Mutating an antibody Fv against a DUF3509 domain-containing protein

The target is a DUF3509 domain-containing protein: MERICSLLNEALTPYQTHLGTADPSGNRQLTVHDPLSGITLRRTVSERQLQEQRLLIDLVDGLHRDLQIAEGRLQPCVIAALQHRQQPQGTFA

The starting Fv, numbered sequentially along each chain: VH: QVQLVQSGAEVKKPGASVKVSCKASGYSFTHSYMHWVRQAPGQGLEWMGYINPGNGDTKYAQNFQDRVTMTRDTSISTAYMELSRLRSDDTAVYYCARGLIPGLPSSPIAYWGQGTTVTVSS VL: DIVMSQSPSSLSASVGDRVTITCKSSQSLYRSKLQLNLLAWYQQKPGKSPKLLIYWASTRASGVPDRFSGSGSGTDFTLTISSLQPEDFATYYCQQSRSGFTFGQGTKLEIK

In silico complex, binder last:
């Protein structure tokens, strides 16, 4: 599971990802979060989705689509803060 | 379905610049790296670099670093590659291409444009 | 940059033959955090864009026939076509994505 979380973190940068522990059915809670924008997605994912590479690719594609939708709903002041996140010296973000 | 449509063929003189466009459709343009790869006549594939259309970050292959510029216009889902100070050995087909896995910079390249022929001759 | 060397540079084969193409990298393509070898294989026919066959050294891309297989790890990789078909005559490229992207020089597979 560490390698799956590493892959998801890289594919979903700058979002932080967390993959919870398996429930009795083998399902896990996937959380994708950006503290700066406040965007959070939560998904229940199956063991099969995480283990089968083609299903994992479909999951990542769907997450990117859902994140794009959430990004389109951001307030203007949040958008301005995000545009500043790459500034040196820690300007507002 | 993912579709990458490139601008038409170009004929240029040595010393000029060329700018090739690649219009993307069927996916979230800002969340997938766009690669540029060229192929000289009778030769192999040569990776030129990629751009992250979401933030504009680029990575260029070493031998193109001083001559290539990759940009994008997110409002029309279009990526651009500009190669300056053209030489006759820059004659090639230029491809835009998208990675298989959105957001992953090390992703294998899976979706290719139709290619743009650039001819550099005196 | 990581240098990719393919062999052979060309070969002739008949329909039904088993074909093996090798690819060597100047550095390991294994990425420990991902537990993957970042090596892909492409097929290209004259006048066409390349087509992804194999990624992560051994995973077949969607729609690629079972006769194509990839193997290897670290610096040494192999593409195998188990029973050559008429449509398989093409040029094949390996490609690393461990550090930037680098293609091998290609292997031209011709009909005998």
């Amino acid at each position: 599971m560490e390698r799956i979380c590493s892959l998801l973190n890289e594919a979903l940068t700058p979002y932080q990802t967390h993959l919870g522990t398996a429930d009795p059915s083998g399902n896990r809670q996937l959380t994708v979060h950006d503290p700066l924008s406040g965007i959070t997605l939560r998904r229940t994912v199956s063991e099969r989705q995480l283990q089968e590479q083609r299903l994992l690719i479909d999951l990542v594609d769907g997450l990117h689509r859902d994140l794009q939708i959430a990004e389109g709903r951001l307030q203007p002041c949040v958008i301005a803060a995000l545009q500043h996140r790459q500034q040196p010296q820690g300007t507002f973000a | 379905q993912v579709q990458l449509v490139q601008s038409g063929a170009e004929v240029k003189k040595p010393g000029a610049s060329v700018k090739v466009s690649c219009k993307a459709s069927g996916y979230s343009f800002t969340h997938s790296y766009m690669h540029w790869v060229r192929q000289a006549p009778g030769q192999g594939l040569e990776w030129m670099g990629y751009i992250n259309p979401g933030n504009g970050d680029t990575k260029y292959a070493q031998n193109f670093q001083d001559r290539v510029t990759m940009t994008r216009d997110t409002s029309i889902s279009t990526a651009y590659m500009e190669l300056s100070r053209l030489r006759s050995d820059d004659t090639a087909v230029y491809y835009c291409a998208r990675g298989l896995i959105p957001g992953l910079p090390s992703s294998p390249i899976a979706y290719w444009g139709q290619g743009t022929t650039v001819t550099v001759s005196s | 940059d990581i240098v990719m060397s393919q062999s052979p540079s060309s070969l002739s084969a008949s329909v039904g033959d088993r074909v093996t193409i090798t690819c060597k990298s100047s550095q390991s393509l294994y990425r420990s955090k991902l537990q993957l070898n970042l090596l892909a294989w492409y097929q290209q026919k004259p006048g066409k864009s390349p087509k992804l066959l194999i990624y992560w050294a051994s995973t077949r891309a969607s729609g690629v026939p079972d006769r194509f297989s990839g193997s290897g790890s670290g610096t040494d990789f192999t593409l195998t076509i188990s029973s050559l078909q008429p449509e398989d005559f093409a040029t094949y490229y390996c490609q690393q994505s461990r550090s930037g992207f680098t293609f091998g020089q290609g292997t031209k597979l011709e009909i005998k």

Every structure and binding outcome here is predicted by computer, and none is measured.

1. The first candidate is heavy-chain S28F+P102E+L104W with light-chain L34R. On the target, the old serine hydrogen-bonds to Q68, the proline rests on D61 and H64, the heavy-chain leucine covers E10 and A11, and the light-chain leucine meets S6 and L7. Predicted affinity is much lower, so the starting design remains the current lead. No reliable bound structure emerges; new charge and bulk may disturb the fit, but no single mutation can be blamed.

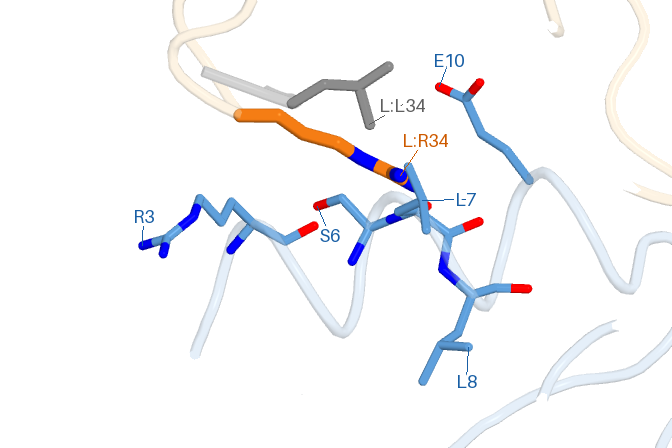
Light-chain L34R is overlaid on the earlier pose near target S6, L7 and E10, with the old side chain gray, the new one orange and target residues blue. The close-ups each come from a single predicted structure, whose polar contacts are dashed; some don't hold up in repeat predictions, and the text doesn't count them.

2. Light-chain R31H+W56L replaces an arginine salt-bridged to target E10 and a tryptophan lying against target L7 and Q53. The pair is predicted to destabilize the complex greatly. Its placement is uncertain, but histidine is mostly uncharged and leucine is smaller than tryptophan, so both contacts could suffer.

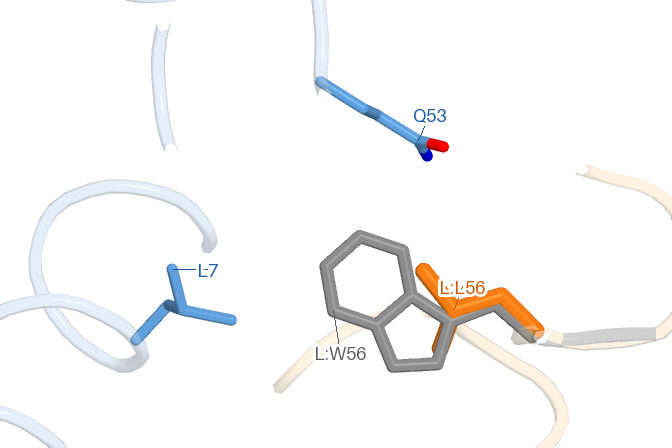
Light-chain W56L is overlaid on the earlier pose beside target L7 and Q53.

3. Heavy-chain N55H+S106N changes residues that only graze target Q86 and E10, respectively. Predicted binding is essentially unchanged, and the current lead stays. Neither replacement makes a lasting contact, suggesting that these side chains contribute little.

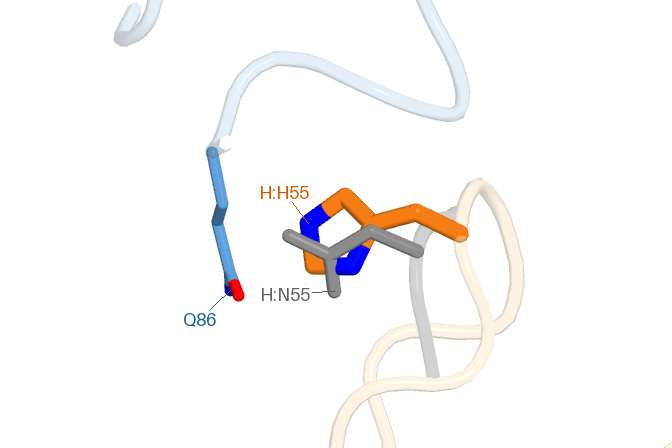
Heavy-chain N55H is shown with target Q86.

4. Heavy-chain L100R alters a CDR-H3 leucine that sits against target I57. This candidate is predicted to bind much worse and has no dependable bound model. A hydrophobic partner such as isoleucine probably offers little compensation for stripping water from a charged group.

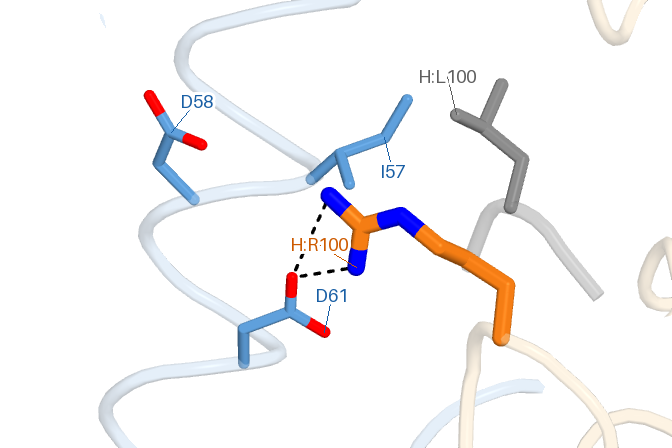
Heavy-chain L100R is shown with target I57, D58 and D61.

5. In light-chain K33Q+L34H, both original CDR-L1 residues touch target S6, and the leucine also reaches target L7. Predicted binding is reduced. The new contacts cannot be assigned, though losing the nonpolar contact between the leucines is a plausible cost.

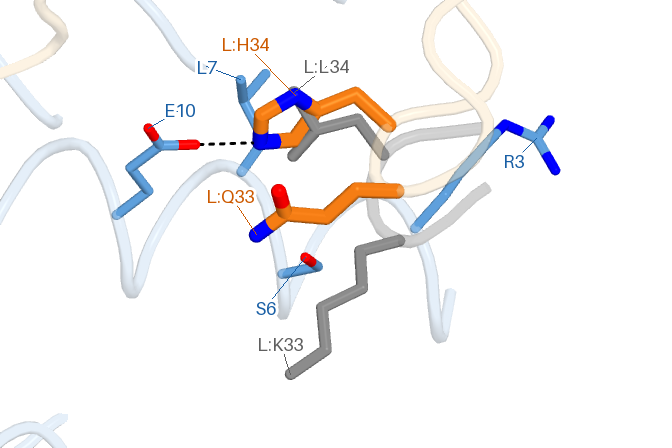
Light-chain K33Q+L34H is shown with target R3, S6, L7 and E10.

6. Light-chain Y55W+R60W replaces a framework tyrosine that brushes target Q53, R54 and I57, and an arginine whose backbone hydrogen-bonds to target R54. Predicted affinity is far lower. The binding arrangement is unresolved; the large indole rings may crowd this stretch of target helix.

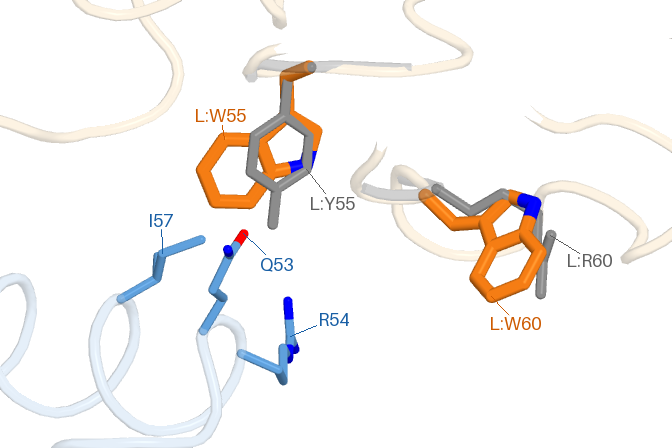
Light-chain Y55W+R60W appears beside target Q53, R54 and I57.

7. Heavy-chain L100E with light-chain R31E changes the leucine on target I57 and the arginine paired with target E10. Predicted binding is sharply reduced, with no trustworthy structure. One glutamate probably brings charge onto a nonpolar patch, while the other may repel target E10.

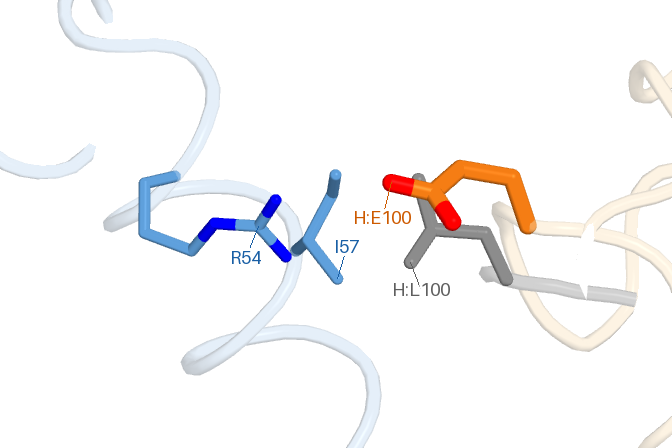
Heavy-chain L100E is shown with target R54 and I57.

8. Heavy-chain S28A removes the hydroxyl from a CDR-H1 serine that hydrogen-bonds to target Q68. The mutation is predicted to stabilize the complex greatly, and this candidate becomes the current lead. Alanine nestles against target H64 and Q68, and that glutamine now hydrogen-bonds to heavy-chain T30 and the heavy-chain F29 backbone. The heavy-chain G26 backbone gains a bond to target R65, while heavy-chain H31 loses its bond to the target H64 backbone. A small nonpolar side chain seems to let the loop settle into a more favorable bonding pattern.

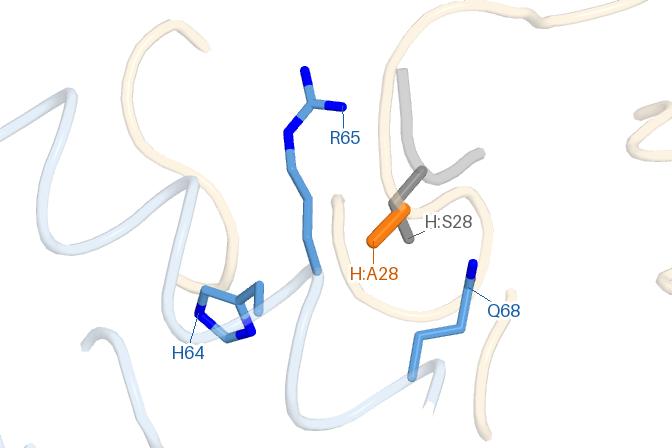
Heavy-chain S28A is shown with target H64, R65 and Q68.

9. Heavy-chain P53I with light-chain Q35E replaces a proline lacking stable target contact and a glutamine resting on target R3. Predicted affinity is higher, and both mutations join the current lead. Isoleucine makes no steady contact either, and glutamate still lies against target R3, without a modelled salt bridge. Heavy-chain H31 and I101 gain packing against target E71 and V60, respectively, while heavy-chain R98 loses a salt bridge to target D61 and light-chain K33 a backbone bond to target S6. Charge complementarity or loop adjustment could explain the gain.

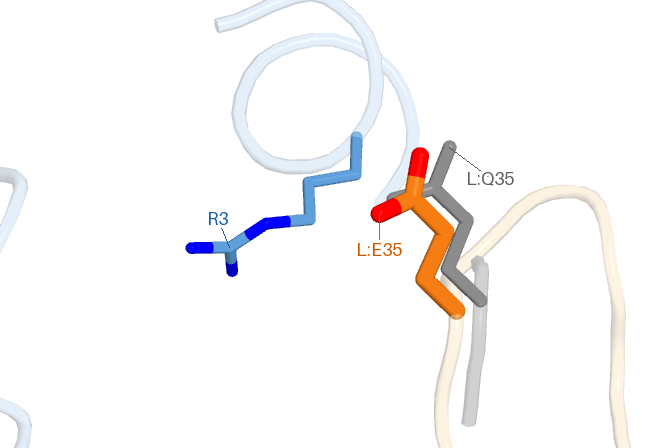
Light-chain Q35E appears beside target R3.

10. Heavy-chain N52Y+N55D+I109F comes with light-chain R31K. Of the old residues, only the arginine engages the target steadily, through its salt bridge to E10. The candidate is predicted to bind far worse. No reliable structure shows why: lysine keeps the charge but changes the geometry, and the other mutations could reshape the loops.

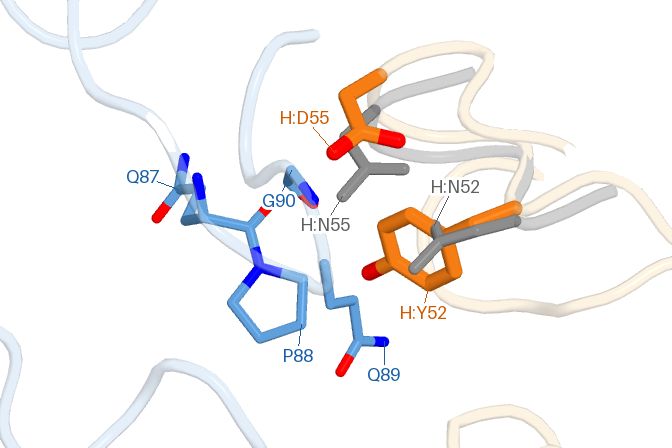
Heavy-chain N52Y+N55D is overlaid on the earlier pose near target Q87, P88, Q89 and G90.

11. Next is heavy-chain G54R+P102L+A110G with light-chain R31Y. The glycine and alanine have no regular target partner; the proline touches target V60, D61 and H64, and the light-chain arginine pairs with target E10. Predicted binding is improved, making this the current lead. The pose shifts, and heavy-chain R54 reaches target loop residues P14 and Y15, hydrogen-bonding to the latter. Heavy-chain L102 keeps the proline's packing and backbone bond to target H64, heavy-chain G110 stays out of steady contact, and light-chain Y31 lies against target E10 and hydrogen-bonds to it. Heavy-chain R98 regains target D61 and heavy-chain H31 trades packing on target E71 for Y15, while contacts to target R65 and V60 lapse. Reaching the target loop may help, but no mutation is tested alone.

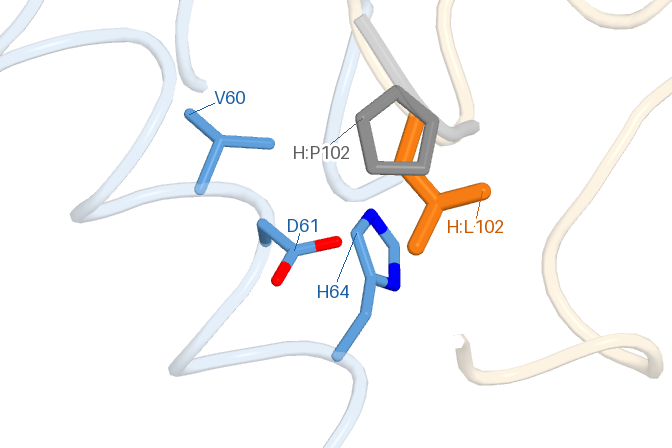
Heavy-chain P102L is shown with target V60, D61 and H64.

12. Heavy-chain L102R replaces the leucine that leans on target H64 and bonds to it through the backbone. Predicted affinity is much lower. Arginine preserves those contacts and adds a salt bridge and hydrogen bond to target D61, but heavy-chain A28, F29 and H31 lose contacts with target H64, Q68 and Y15, respectively. The local gain apparently costs more in the seating of CDR-H1 than it returns.

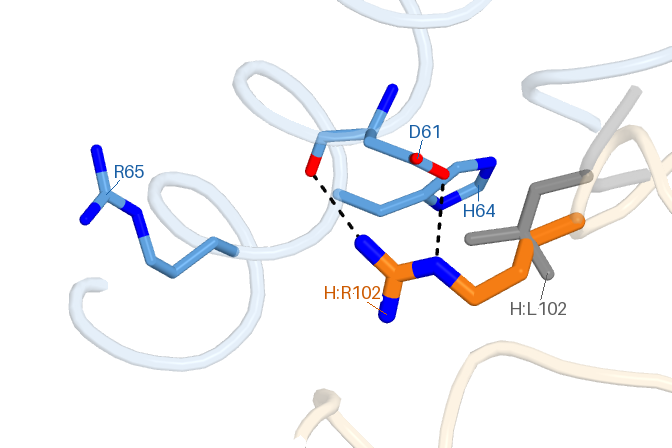
Heavy-chain L102R is shown with target D61, H64 and R65.

13. Heavy-chain H31Y accompanies the light-chain reversion Y31R. The histidine sits among target Y15, H64, L67 and Q68 and hydrogen-bonds to target H64 and E71; the light-chain tyrosine bonds to target E10. This candidate is predicted to bind worse. The arginine restores its salt bridge and reaches the target A93 backbone, and the new tyrosine bonds to target E71 and the Q68 backbone. However, heavy-chain A28, F29 and T30 all lose target Q68. The larger ring may displace them, although the reversion could also contribute.

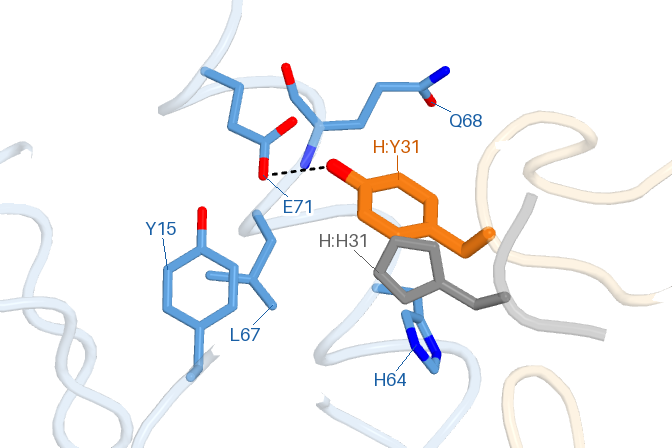
Heavy-chain H31Y appears among target Y15, H64, L67, Q68 and E71.

14. Heavy-chain H31F+R54Y+G103A with light-chain E35D changes that same histidine, the arginine on target P14 and Y15, a glycine skimming target E10, A11 and H64, and a glutamate now only just reaching target R3. Together they are predicted to destabilize the complex severely. The new contacts are uncertain, but phenylalanine's inability to make histidine's side-chain hydrogen bonds is one possible cause.

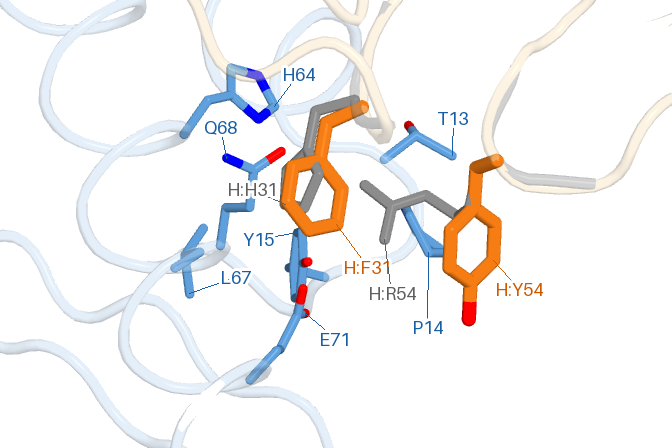
Heavy-chain H31F+R54Y is overlaid on the earlier pose near target P14, Y15, H64, Q68 and E71.

15. Heavy-chain T30I+R54L+L100F+G103R replaces the threonine bonded to target Q68, the arginine on target P14 and Y15, the leucine on target I57 and the same glycine. Predicted binding is greatly reduced. No convincing complex is modelled, so lost hydrogen bonds and a crowded CDR-H3 remain conjectures.

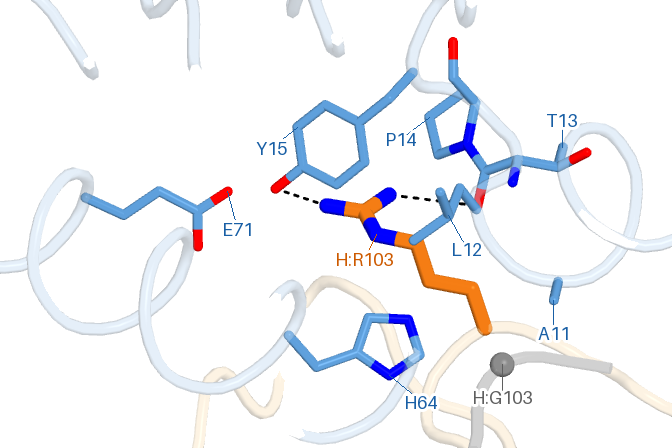
Heavy-chain G103R is shown with target A11 through Y15, H64 and E71.

16. Heavy-chain G103M gives a side chain to the glycine lightly touching target E10, A11 and H64. Predicted affinity is far lower, and the current lead stands. Methionine presses against target H64, and light-chain K33 and T59 gain contacts with target E10 and Q53, but heavy-chain L102 loses its backbone bond to target H64. Glycine's small size or flexibility probably allows the loop to make that bond.

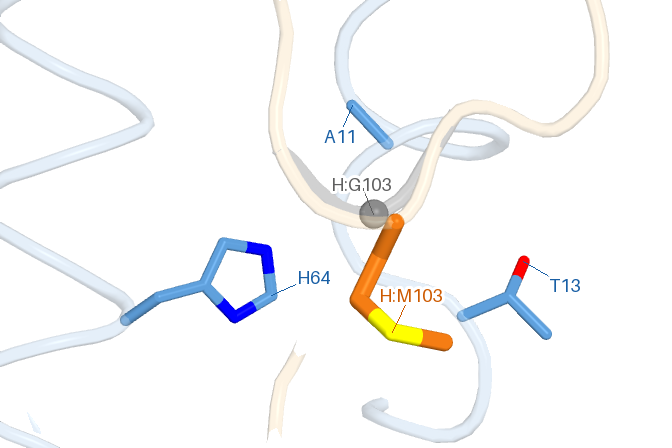
Heavy-chain G103M is shown with target A11, T13 and H64.

The best design overall is candidate 11, which is predicted to bind much better than the start. It carries heavy-chain S28A+P53I+G54R+P102L+A110G and light-chain R31Y+Q35E.

Its sequence is: VH: QVQLVQSGAEVKKPGASVKVSCKASGYAFTHSYMHWVRQAPGQGLEWMGYINIRNGDTKYAQNFQDRVTMTRDTSISTAYMELSRLRSDDTAVYYCARGLILGLPSSPIGYWGQGTTVTVSS VL: DIVMSQSPSSLSASVGDRVTITCKSSQSLYYSKLELNLLAWYQQKPGKSPKLLIYWASTRASGVPDRFSGSGSGTDFTLTISSLQPEDFATYYCQQSRSGFTFGQGTKLEIK

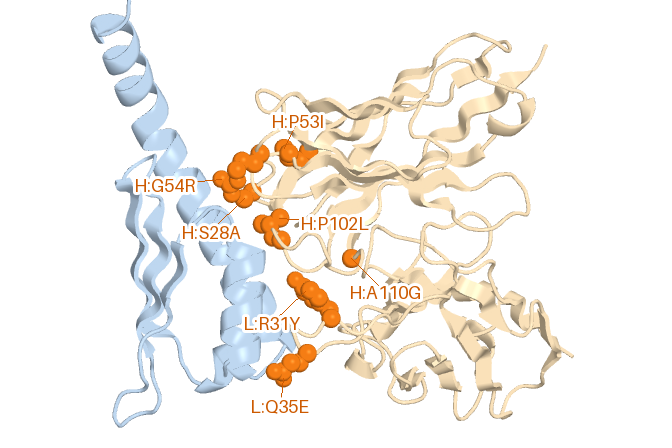
The final complex has the target in pale blue and the binder in pale orange, with side chains that differ from the start as orange spheres.

For this target, the predictions favor a closely seated CDR-H1 against the helix bearing H64, Q68 and E71. That means a small alanine at heavy-chain 28, the only gain traced to a single mutation, alongside hydrogen-bonding heavy-chain T30 and H31. In CDR-H3 they favor aliphatic side chains at heavy-chain 100 and 101 for target I57, at 102 for target H64, and at 104 for target L7, E10 and A11, with heavy-chain G103 retained and heavy-chain R98 paired with target D61.

Around this core, the preferred model keeps hydrophobic light-chain L34 and W56 on target L7. It also places heavy-chain R54 on target P14 and Y15, and a hydrogen-bond donor, light-chain Y31, at target E10, though support for these choices comes only from combined mutations. The predictions argue against charge at heavy-chain 100 or 102, bulk at heavy-chain 103, and new contacts that come at the expense of the CDR-H1 bonds to target Q68.